# Fitting a minibinder to the helices of a DUF4174 protein

The surface this binder covered was a largely helical patch on a DUF4174 domain-containing protein from Pirellulaceae. It mixed alanines and larger hydrophobic side chains with a few polar and charged ones.

Target sequence: MDRSARCILYETHPYWAPRLRAVAPMSAGFIEARIASEVDKLLAEESDRLLLIALRQAMSASQCAARLRQAAQAHVRWPNCQVLLLLDEEMEAWHHASFEMGSGLVFIGSQAVPRLAKTIDRLLKAFPSSEETTEVQDPLDWLPW

The starting minibinder, 63 residues long: MTEEELKELKKLPTDEKIDVFVELFAEAVEILEKPGMSNEDKEEYEKLQKDIAQMWRIVTADN

Folding the sequences together gives this model.
């Protein structure tokens, strides 16, 4: 399986997908999912994955809470799955509330796309089928992995 | 949270741990969306921030 195919991007409408493809062609092979059942099917098939869950300003608070619940449940149900949260820049309250979860798990606004792309590449190298030859020295994220 | 509270939270079933985490997060967001924070709101938010971090570790470390 292509290493980039281990990355799942879960968003209802494409926002992060085109931005990631513009800056990181190797990351462009990620799988796009639009509903929760597609994510569950992929994780049941192979749980050694990177899951990116988008929370959008247009979503209600209960919809955002449901996505947060899904992220936490995925982390517990599939321990090898690494979960990242992607927030809109305009979701200021969610930005501040997420601060103590650590910046390595949360990416805010389109300005975070370069850092997100680097994080995706780093995490994908950690999966078992990796045979790396060139590595970027990771900036220190203060969150445990 | 106190050490005793942490011990009790660690005993919860996984779904209940996640419920606690999501509720703490939702409460923090509600305080931040208020059109002005009192000193009491600020203190509560700071406590919630710490509780969110601790609860997230409880949820993710118990795999």
């Amino acid at each position: 399986m292509d290493r980039s195919a281990r990355c799942i991007l879960y968003e209802t409408h494409p926002y992060w997908a085109p931005r990631l493809r513009a800056v990181a062609p190797m990351s462009a092979g990620f799988i796009e999912a639009r509903i929760a059942s597609e994510v569950d099917k992929l994780l049941a098939e192979e749980s050694d994955r990177l899951l990116l869950i988008a929370l959008r300003q247009a979503m209600s608070a209960s919809q955002c809470a449901a996505r947060l619940r899904q992220a936490a449940q995925a982390h517990v149900r599939w321990p090898n799955c690494q979960v990242l949260l992607l927030l809109d820049e305009e979701m200021e309250a969610w930005h501040h509330a997420s601060f103590e979860m650590g910046s390595g798990l949360v990416f805010i606004g389109s300005q975070a796309v370069p850092r997100l792309a680097k994080t995706i590449d780093r995490l994908l190298k950690a999966f078992p089928s990796s045979e790396e030859t060139t590595e970027v020295q990771d900036p220190l994220d203060w969150l445990p992995w | 949270m106190t050490e005793e509270e942490l011990k009790e939270l660690k005993k919860l079933p996984t779904d209940e741990k996640i419920d606690v985490f999501v509720e703490l997060f939702a409460e923090a967001v509600e305080i931040l969306e208020k059109p002005g924070m009192s000193n009491e709101d600020k203190e509560e938010y700071e406590k919630l921030q710490k509780d969110i971090a601790q609860m997230w570790r409880i949820v993710t470390a118990d795999n």

The binder approached with its second and third helices. Helix 2 lay against target residues including Leu68, Arg69, Ala72 and Trp94, while helix 3 reached the target's His75, His96 and Glu100.

Each trial mutated the incumbent, the best design so far, and was compared with it. All structures and outcomes here were computed, by predicting each complex and evaluating its interface, and none was measured.

## 1. Gln49→Arg/Thr60→Lys

In binder helix 3, Gln49 grazed the target's His96, Phe99 and Glu100, and Thr60 rested on its His75. Computed binding went down. Arg49 hydrogen-bonded to the backbone of target Pro144 and leaned on Trp145, while Lys60 hydrogen-bonded to His75. But the binder shifted and lost contacts with target Ala93, His96 and Glu100, which may have outweighed the gains.

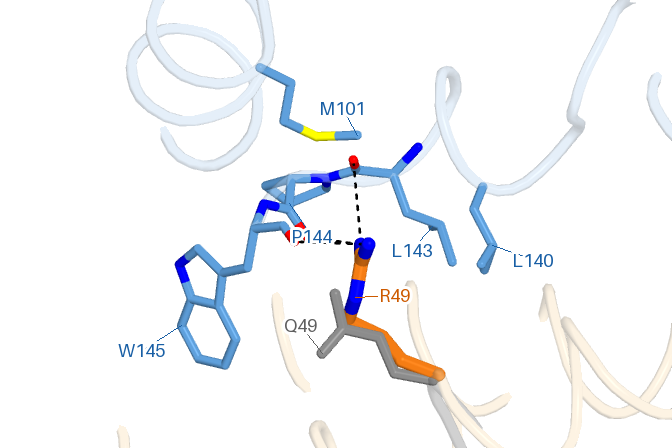
Gln49→Arg near target Met101, Pro144 and Trp145, with the old binder laid onto the new pose, the old side chain gray, the new one orange and target residues blue. In every panel, a dashed line is a polar contact in that particular model; the description keeps to bonds found in a majority of the models.

## 2. Asp19→Trp

Asp19, in binder helix 2, formed a salt bridge with target Arg69. With tryptophan there, predicted affinity fell sharply, and the binder could not be placed reliably. An indole can stack against arginine, but it apparently could not substitute for the negative charge.

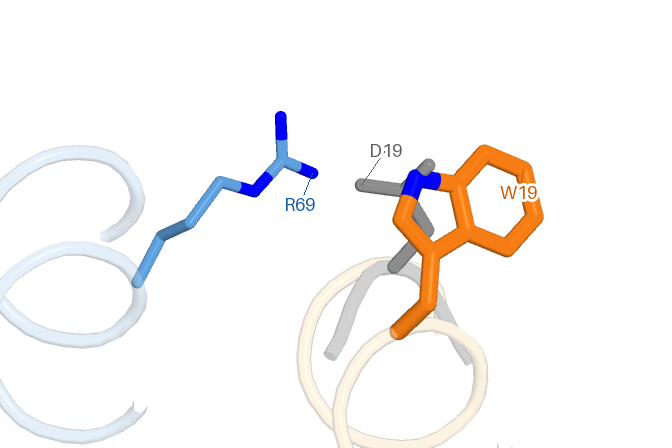
Asp19→Trp beside target Arg69.

## 3. Val22→Leu/Val59→Leu

Val22 in helix 2 nestled against the target's Ala65, Leu68 and Arg69, while Val59 in helix 3 brushed its Ala72 and Val76. The pair was predicted to impair binding. Leu22 lost Ala65, Leu59 skimmed only Val76, and binder Phe25 parted from target Met101. The longer side chains may have fitted less neatly, though neither was tested alone.

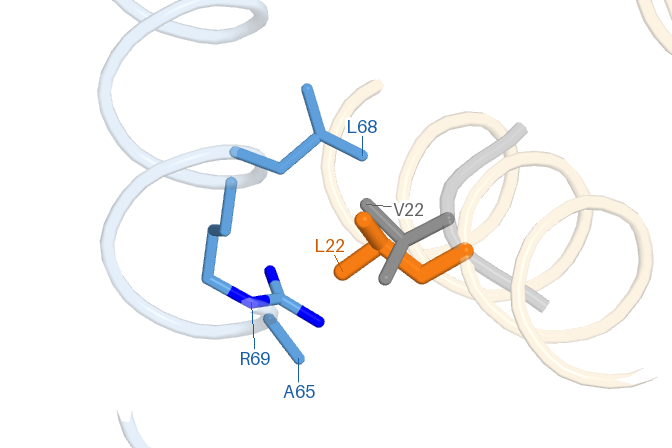
Val22→Leu with target Ala65, Leu68 and Arg69.

## 4. Phe21→Leu/Val59→Leu

Phe21 in helix 2 lay against target Leu68 and Met101, and binder Val59 sat at the fringe of target Ala72 and Val76. This variant was expected to be a weaker binder, and its placement was uncertain. Losing the aromatic ring could have loosened the packing, but Val59→Leu, shared with the previous trial, could also have been responsible.

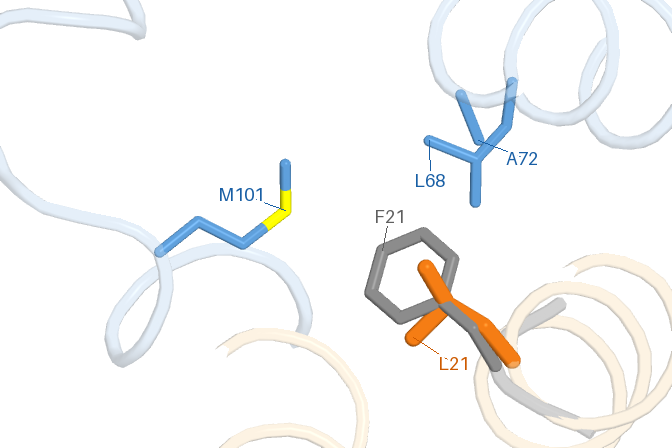
Phe21→Leu with target Leu68, Ala72 and Met101.

## 5. Ile18→Phe

Ile18 in helix 2 was tucked among the target's Arg69, Ala72 and Gln73. Phenylalanine was predicted to be very harmful. No trustworthy model of the complex emerged, perhaps because a rigid ring was too bulky for a spot so close to the target's helix.

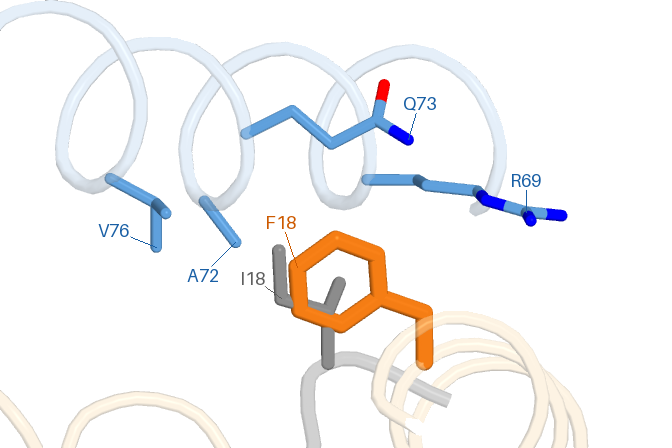
Ile18→Phe among target Arg69, Ala72, Gln73 and Val76.

## 6. Asp19→Leu

This mutation replaced the binder's salt-bridge partner for target Arg69 with a similarly shaped, nonpolar side chain. Computed binding dropped steeply, leaving no dependable pose. Since modest leucine fared like bulky tryptophan, lost charge seemed a likelier cause than size.

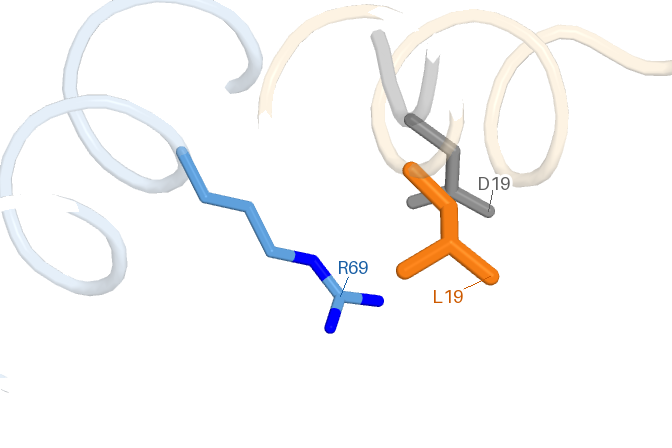
Asp19→Leu beside target Arg69.

## 7. Thr60→Glu

Thr60, near the end of binder helix 3, sat against target His75. Predicted affinity rose, and this variant became the incumbent. Glu60 made only glancing contact with His75, so the contacts did not explain the gain. Longer-range attraction to the target's arginines was one possibility.

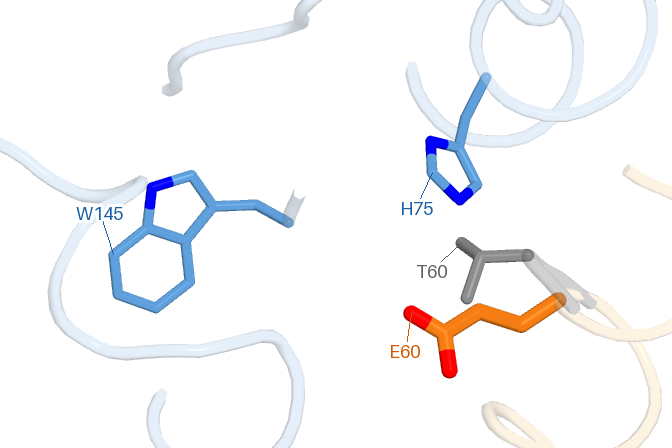
Thr60→Glu with target His75 and Trp145.

## 8. Asp15→Asn/Phe25→Glu

In helix 2, Asp15 just reached target Gln73, while Phe25 was surrounded by the target's Leu68, Trp94, Ala97 and Ser98. Together the mutations were predicted to impair binding severely, and the binder found no clear position. Burying a carboxylate among mostly nonpolar groups is costly, making Phe25→Glu the likelier cause, although it was not isolated.

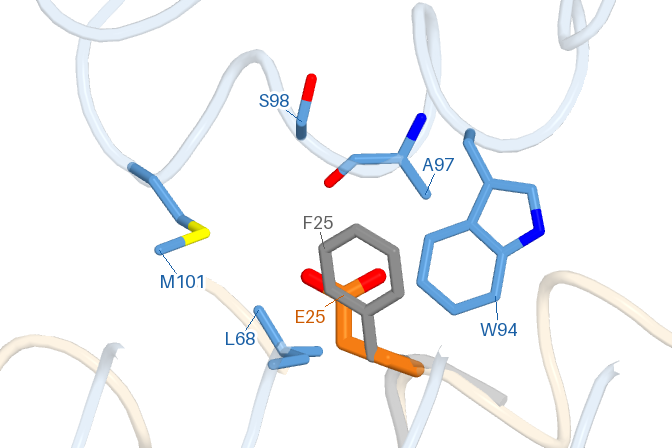
Phe25→Glu, laid onto the earlier design's pose, among target Leu68, Trp94, Ala97, Ser98 and Met101.

## 9. Phe21→Tyr

The ring of binder Phe21 touched target Leu68 and Met101, and tyrosine added just a hydroxyl. Predicted affinity fell. Tyr21 kept Leu68 but lost Met101, suggesting that a polar tip fitted poorly on this hydrophobic patch.

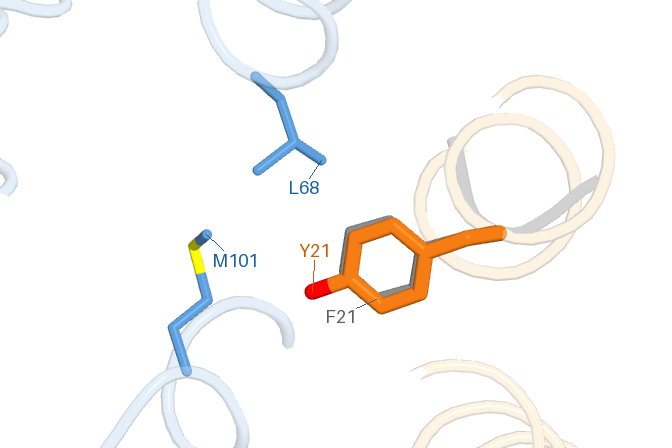
Phe21→Tyr with target Leu68 and Met101.

## 10. Asp19→Tyr/Trp56→Ser

Binder Asp19 paired with target Arg69, and Trp56 in helix 3 covered the target's Ala72, His75 and Met101. The result was expected to be a much weaker binder, with no reliable docking arrangement. Serine could hardly fill a tryptophan's space, but the earlier replacements of Asp19 suggested that losing the salt bridge might have been enough.

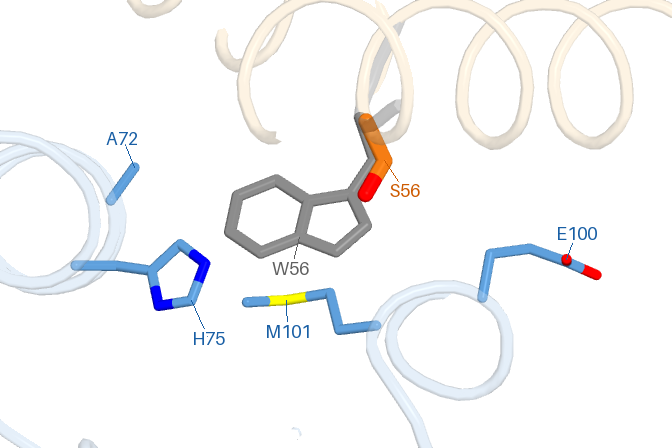
Trp56→Ser, laid onto the earlier design's pose, with target Ala72, His75, Glu100 and Met101.

## 11. Gln49→Val

In the incumbent, Gln49 of helix 3 lay against target Glu100. Valine sent computed binding far down, and the pose became uncertain. Short, branched and less comfortable in a helix, valine may have been a poor match for this polar edge.

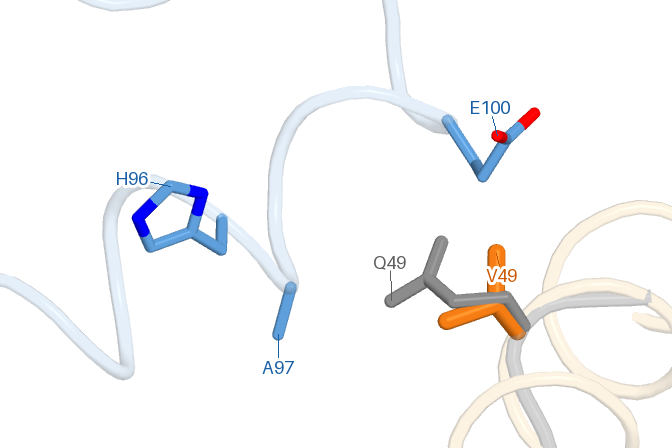
Gln49→Val, laid onto the earlier design's pose, near target His96, Ala97 and Glu100.

## 12. Asp62→Ile

Asp62, at the end of binder helix 3, hardly reached target Val76. Isoleucine was predicted to be very harmful, and the complex could not be modelled with confidence. So faint a contact did not explain the loss, though the binder's charge or the stability of its helix end may have mattered.

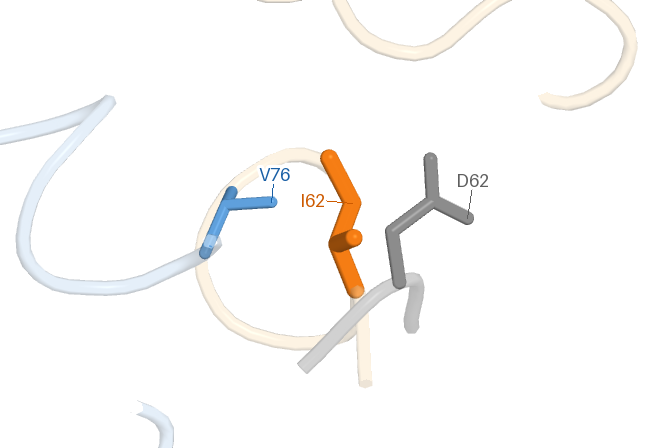
Asp62→Ile near target Val76.

## 13. Ala26→Met/Tyr45→Asp

Ala26 in helix 2 had no consistent contact with the target, and Tyr45 in helix 3 only skimmed target His96 and Ala97. Predicted affinity rose sharply, and both mutations joined Glu60 in the new incumbent.

Met26 reached the target's Ala61, Ala65 and Trp94, extending the hydrophobic interface to a spot alanine was too short to fill. Asp45 hydrogen-bonded to target His96, a natural partner for a carboxylate. Either or both could have produced the gain.

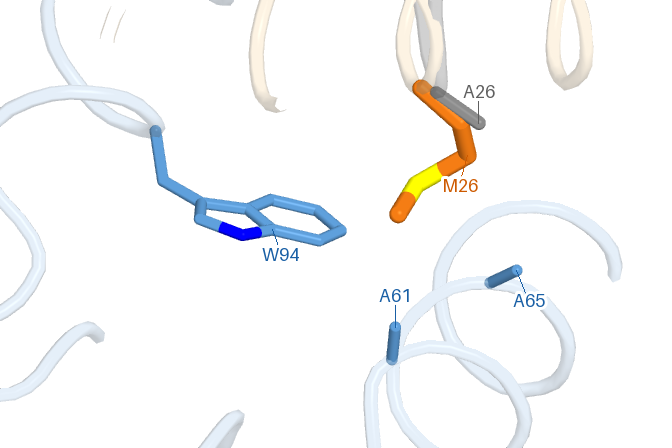
Ala26→Met with target Ala61, Ala65 and Trp94.

## 14. Ile18→Met

Binder Ile18 still sat among target Arg69, Ala72 and Gln73. With methionine, computed binding went down a long way. Met18 kept Ala72 and Gln73 but lost Arg69, which gained a salt bridge to binder Asp15, while binder Leu32 picked up target Ala97. These additions apparently could not make up for isoleucine's compact, branched fit.

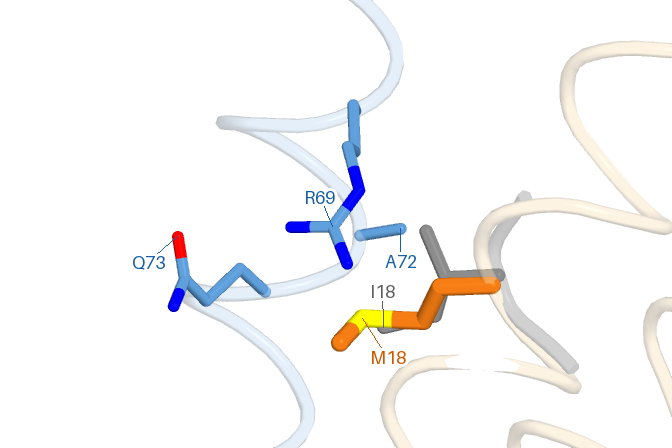
Ile18→Met among target Arg69, Ala72 and Gln73.

## 15. Leu32→Gly/Ala53→Gly

Leu32 in helix 2 touched target Ala93 and His96, and Ala53 in helix 3 touched target Glu100. Removing both side chains was predicted to be harmless but no real help, so the incumbent stayed. The glycines kept only faint contact with Ala93 and Glu100, and binder Phe25 lost target Met101. Either these contacts mattered little, or opposing effects cancelled.

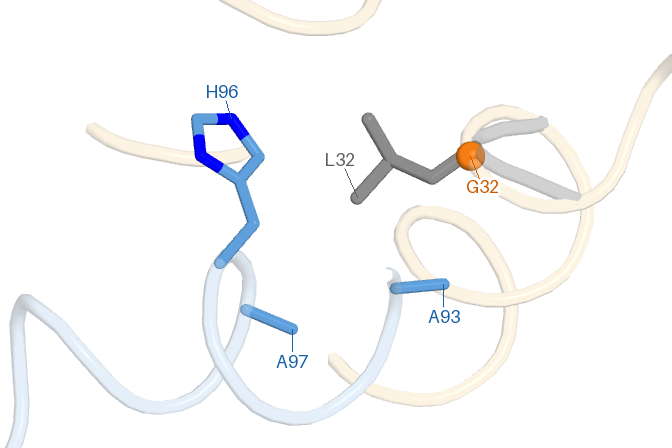
Leu32→Gly near target Ala93, His96 and Ala97.

## 16. Ile18→Lys

Lysine took the place of the binder isoleucine that met target Arg69, Ala72 and Gln73. Predicted affinity plunged, and no credible pose remained. A positive charge beside Arg69 was probably unwelcome, but the phenylalanine and methionine results pointed to a broader need for isoleucine's shape.

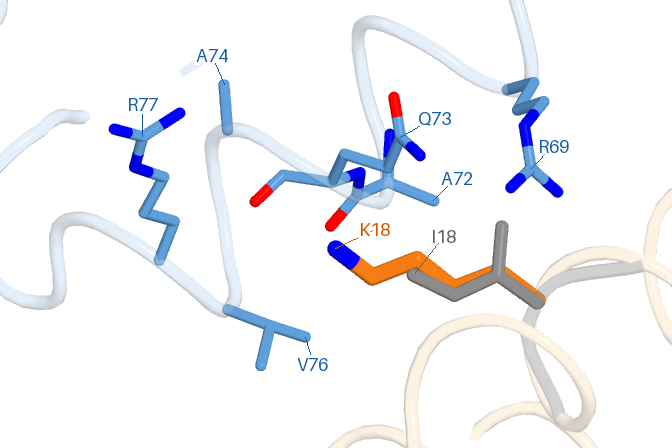
Ile18→Lys, laid onto the earlier design's pose, near target Arg69, Ala72, Gln73 and Arg77.

## 17. Leu32→Gly

Binder Leu32, resting on target Ala93 and His96, was now mutated alone. Computed binding stayed about level, and the incumbent was kept. Gly32 only grazed Ala93. Binder Phe25 lost target Met101 and binder Asp45 lost its hydrogen bond, while the binder's Gln49 and Ile52 gained contacts with target Ala97 and Glu100, respectively. These exchanges may have balanced out.

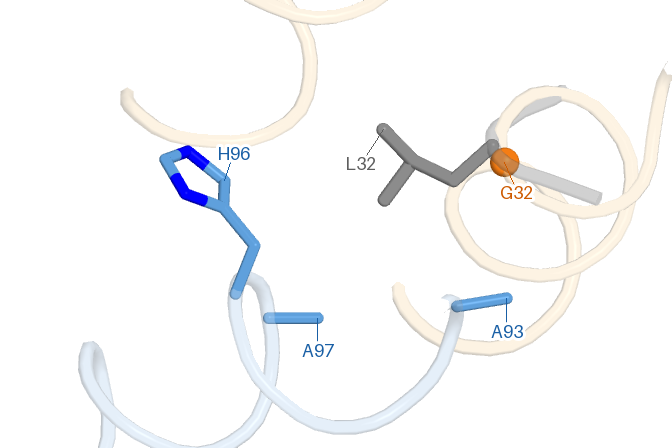
Leu32→Gly with target Ala93, His96 and Ala97.

## 18. Ala53→Gly

Binder Ala53, resting on target Glu100, was also mutated alone. The change was predicted to improve binding and was carried forward. Gly53 scarcely met Glu100, so removing the methyl group may have given that charged side chain more room. The contacts did not reveal why no gain had appeared alongside Leu32→Gly.

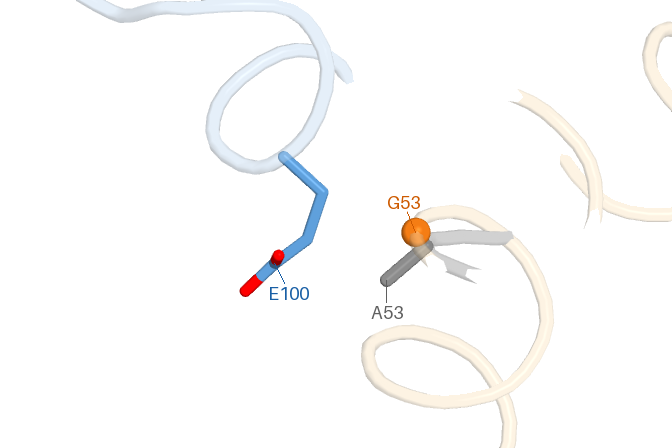
Ala53→Gly beside target Glu100.

## The final design

The best design overall came from trial 18 and carried Ala26→Met/Tyr45→Asp/Ala53→Gly/Thr60→Glu. It was expected to be a much stronger binder than the starting design, and its interface was predicted with confidence.

Final sequence: MTEEELKELKKLPTDEKIDVFVELFMEAVEILEKPGMSNEDKEEDEKLQKDIGQMWRIVEADN

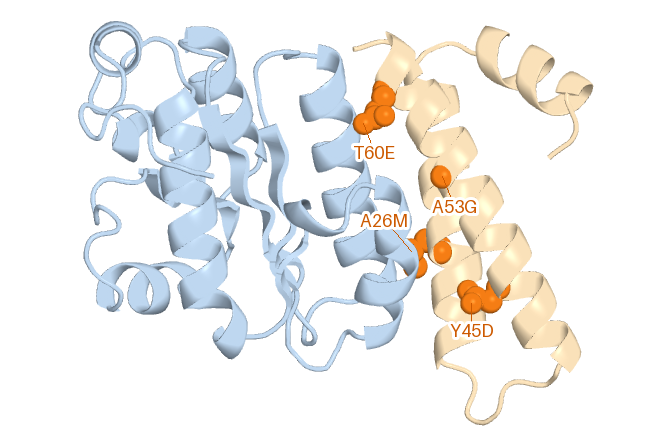
The final complex, with the target pale blue, the binder pale orange and side chains that differ from the start as orange spheres.

## What this target wants from a binder

The predictions favored a closely fitted hydrophobic face on binder helix 2. Branched Ile18 sat against target Arg69, Ala72 and Gln73, and aromatic, flexible and charged replacements all cost heavily. Binder Phe21, Val22 and Phe25 gathered around target Leu68, with both rings also reaching Met101, and binder Trp56 added a broad aromatic surface from helix 3. The evidence for positions 22, 25 and 56 was less direct, since they changed only in pairs.

Beside this core, the predictions favored a negative charge at binder position 19, opposite target Arg69. The largest predicted gain combined a longer hydrophobic side chain at 26, reaching target Ala61, Ala65 and Trp94, with an aspartate at 45 for target His96. Along the rest of binder helix 3, the models preferred glutamine at 49, glycine at 53 and acidic residues at 60 and 62.

The predictions argued against reshaping Ile18, removing the acids at 19 or 62, and putting polar groups into the aromatic core. Nor did they reward hydrophobic bulk in general: the only improved variant that added any placed it where the binder had not yet made steady contact.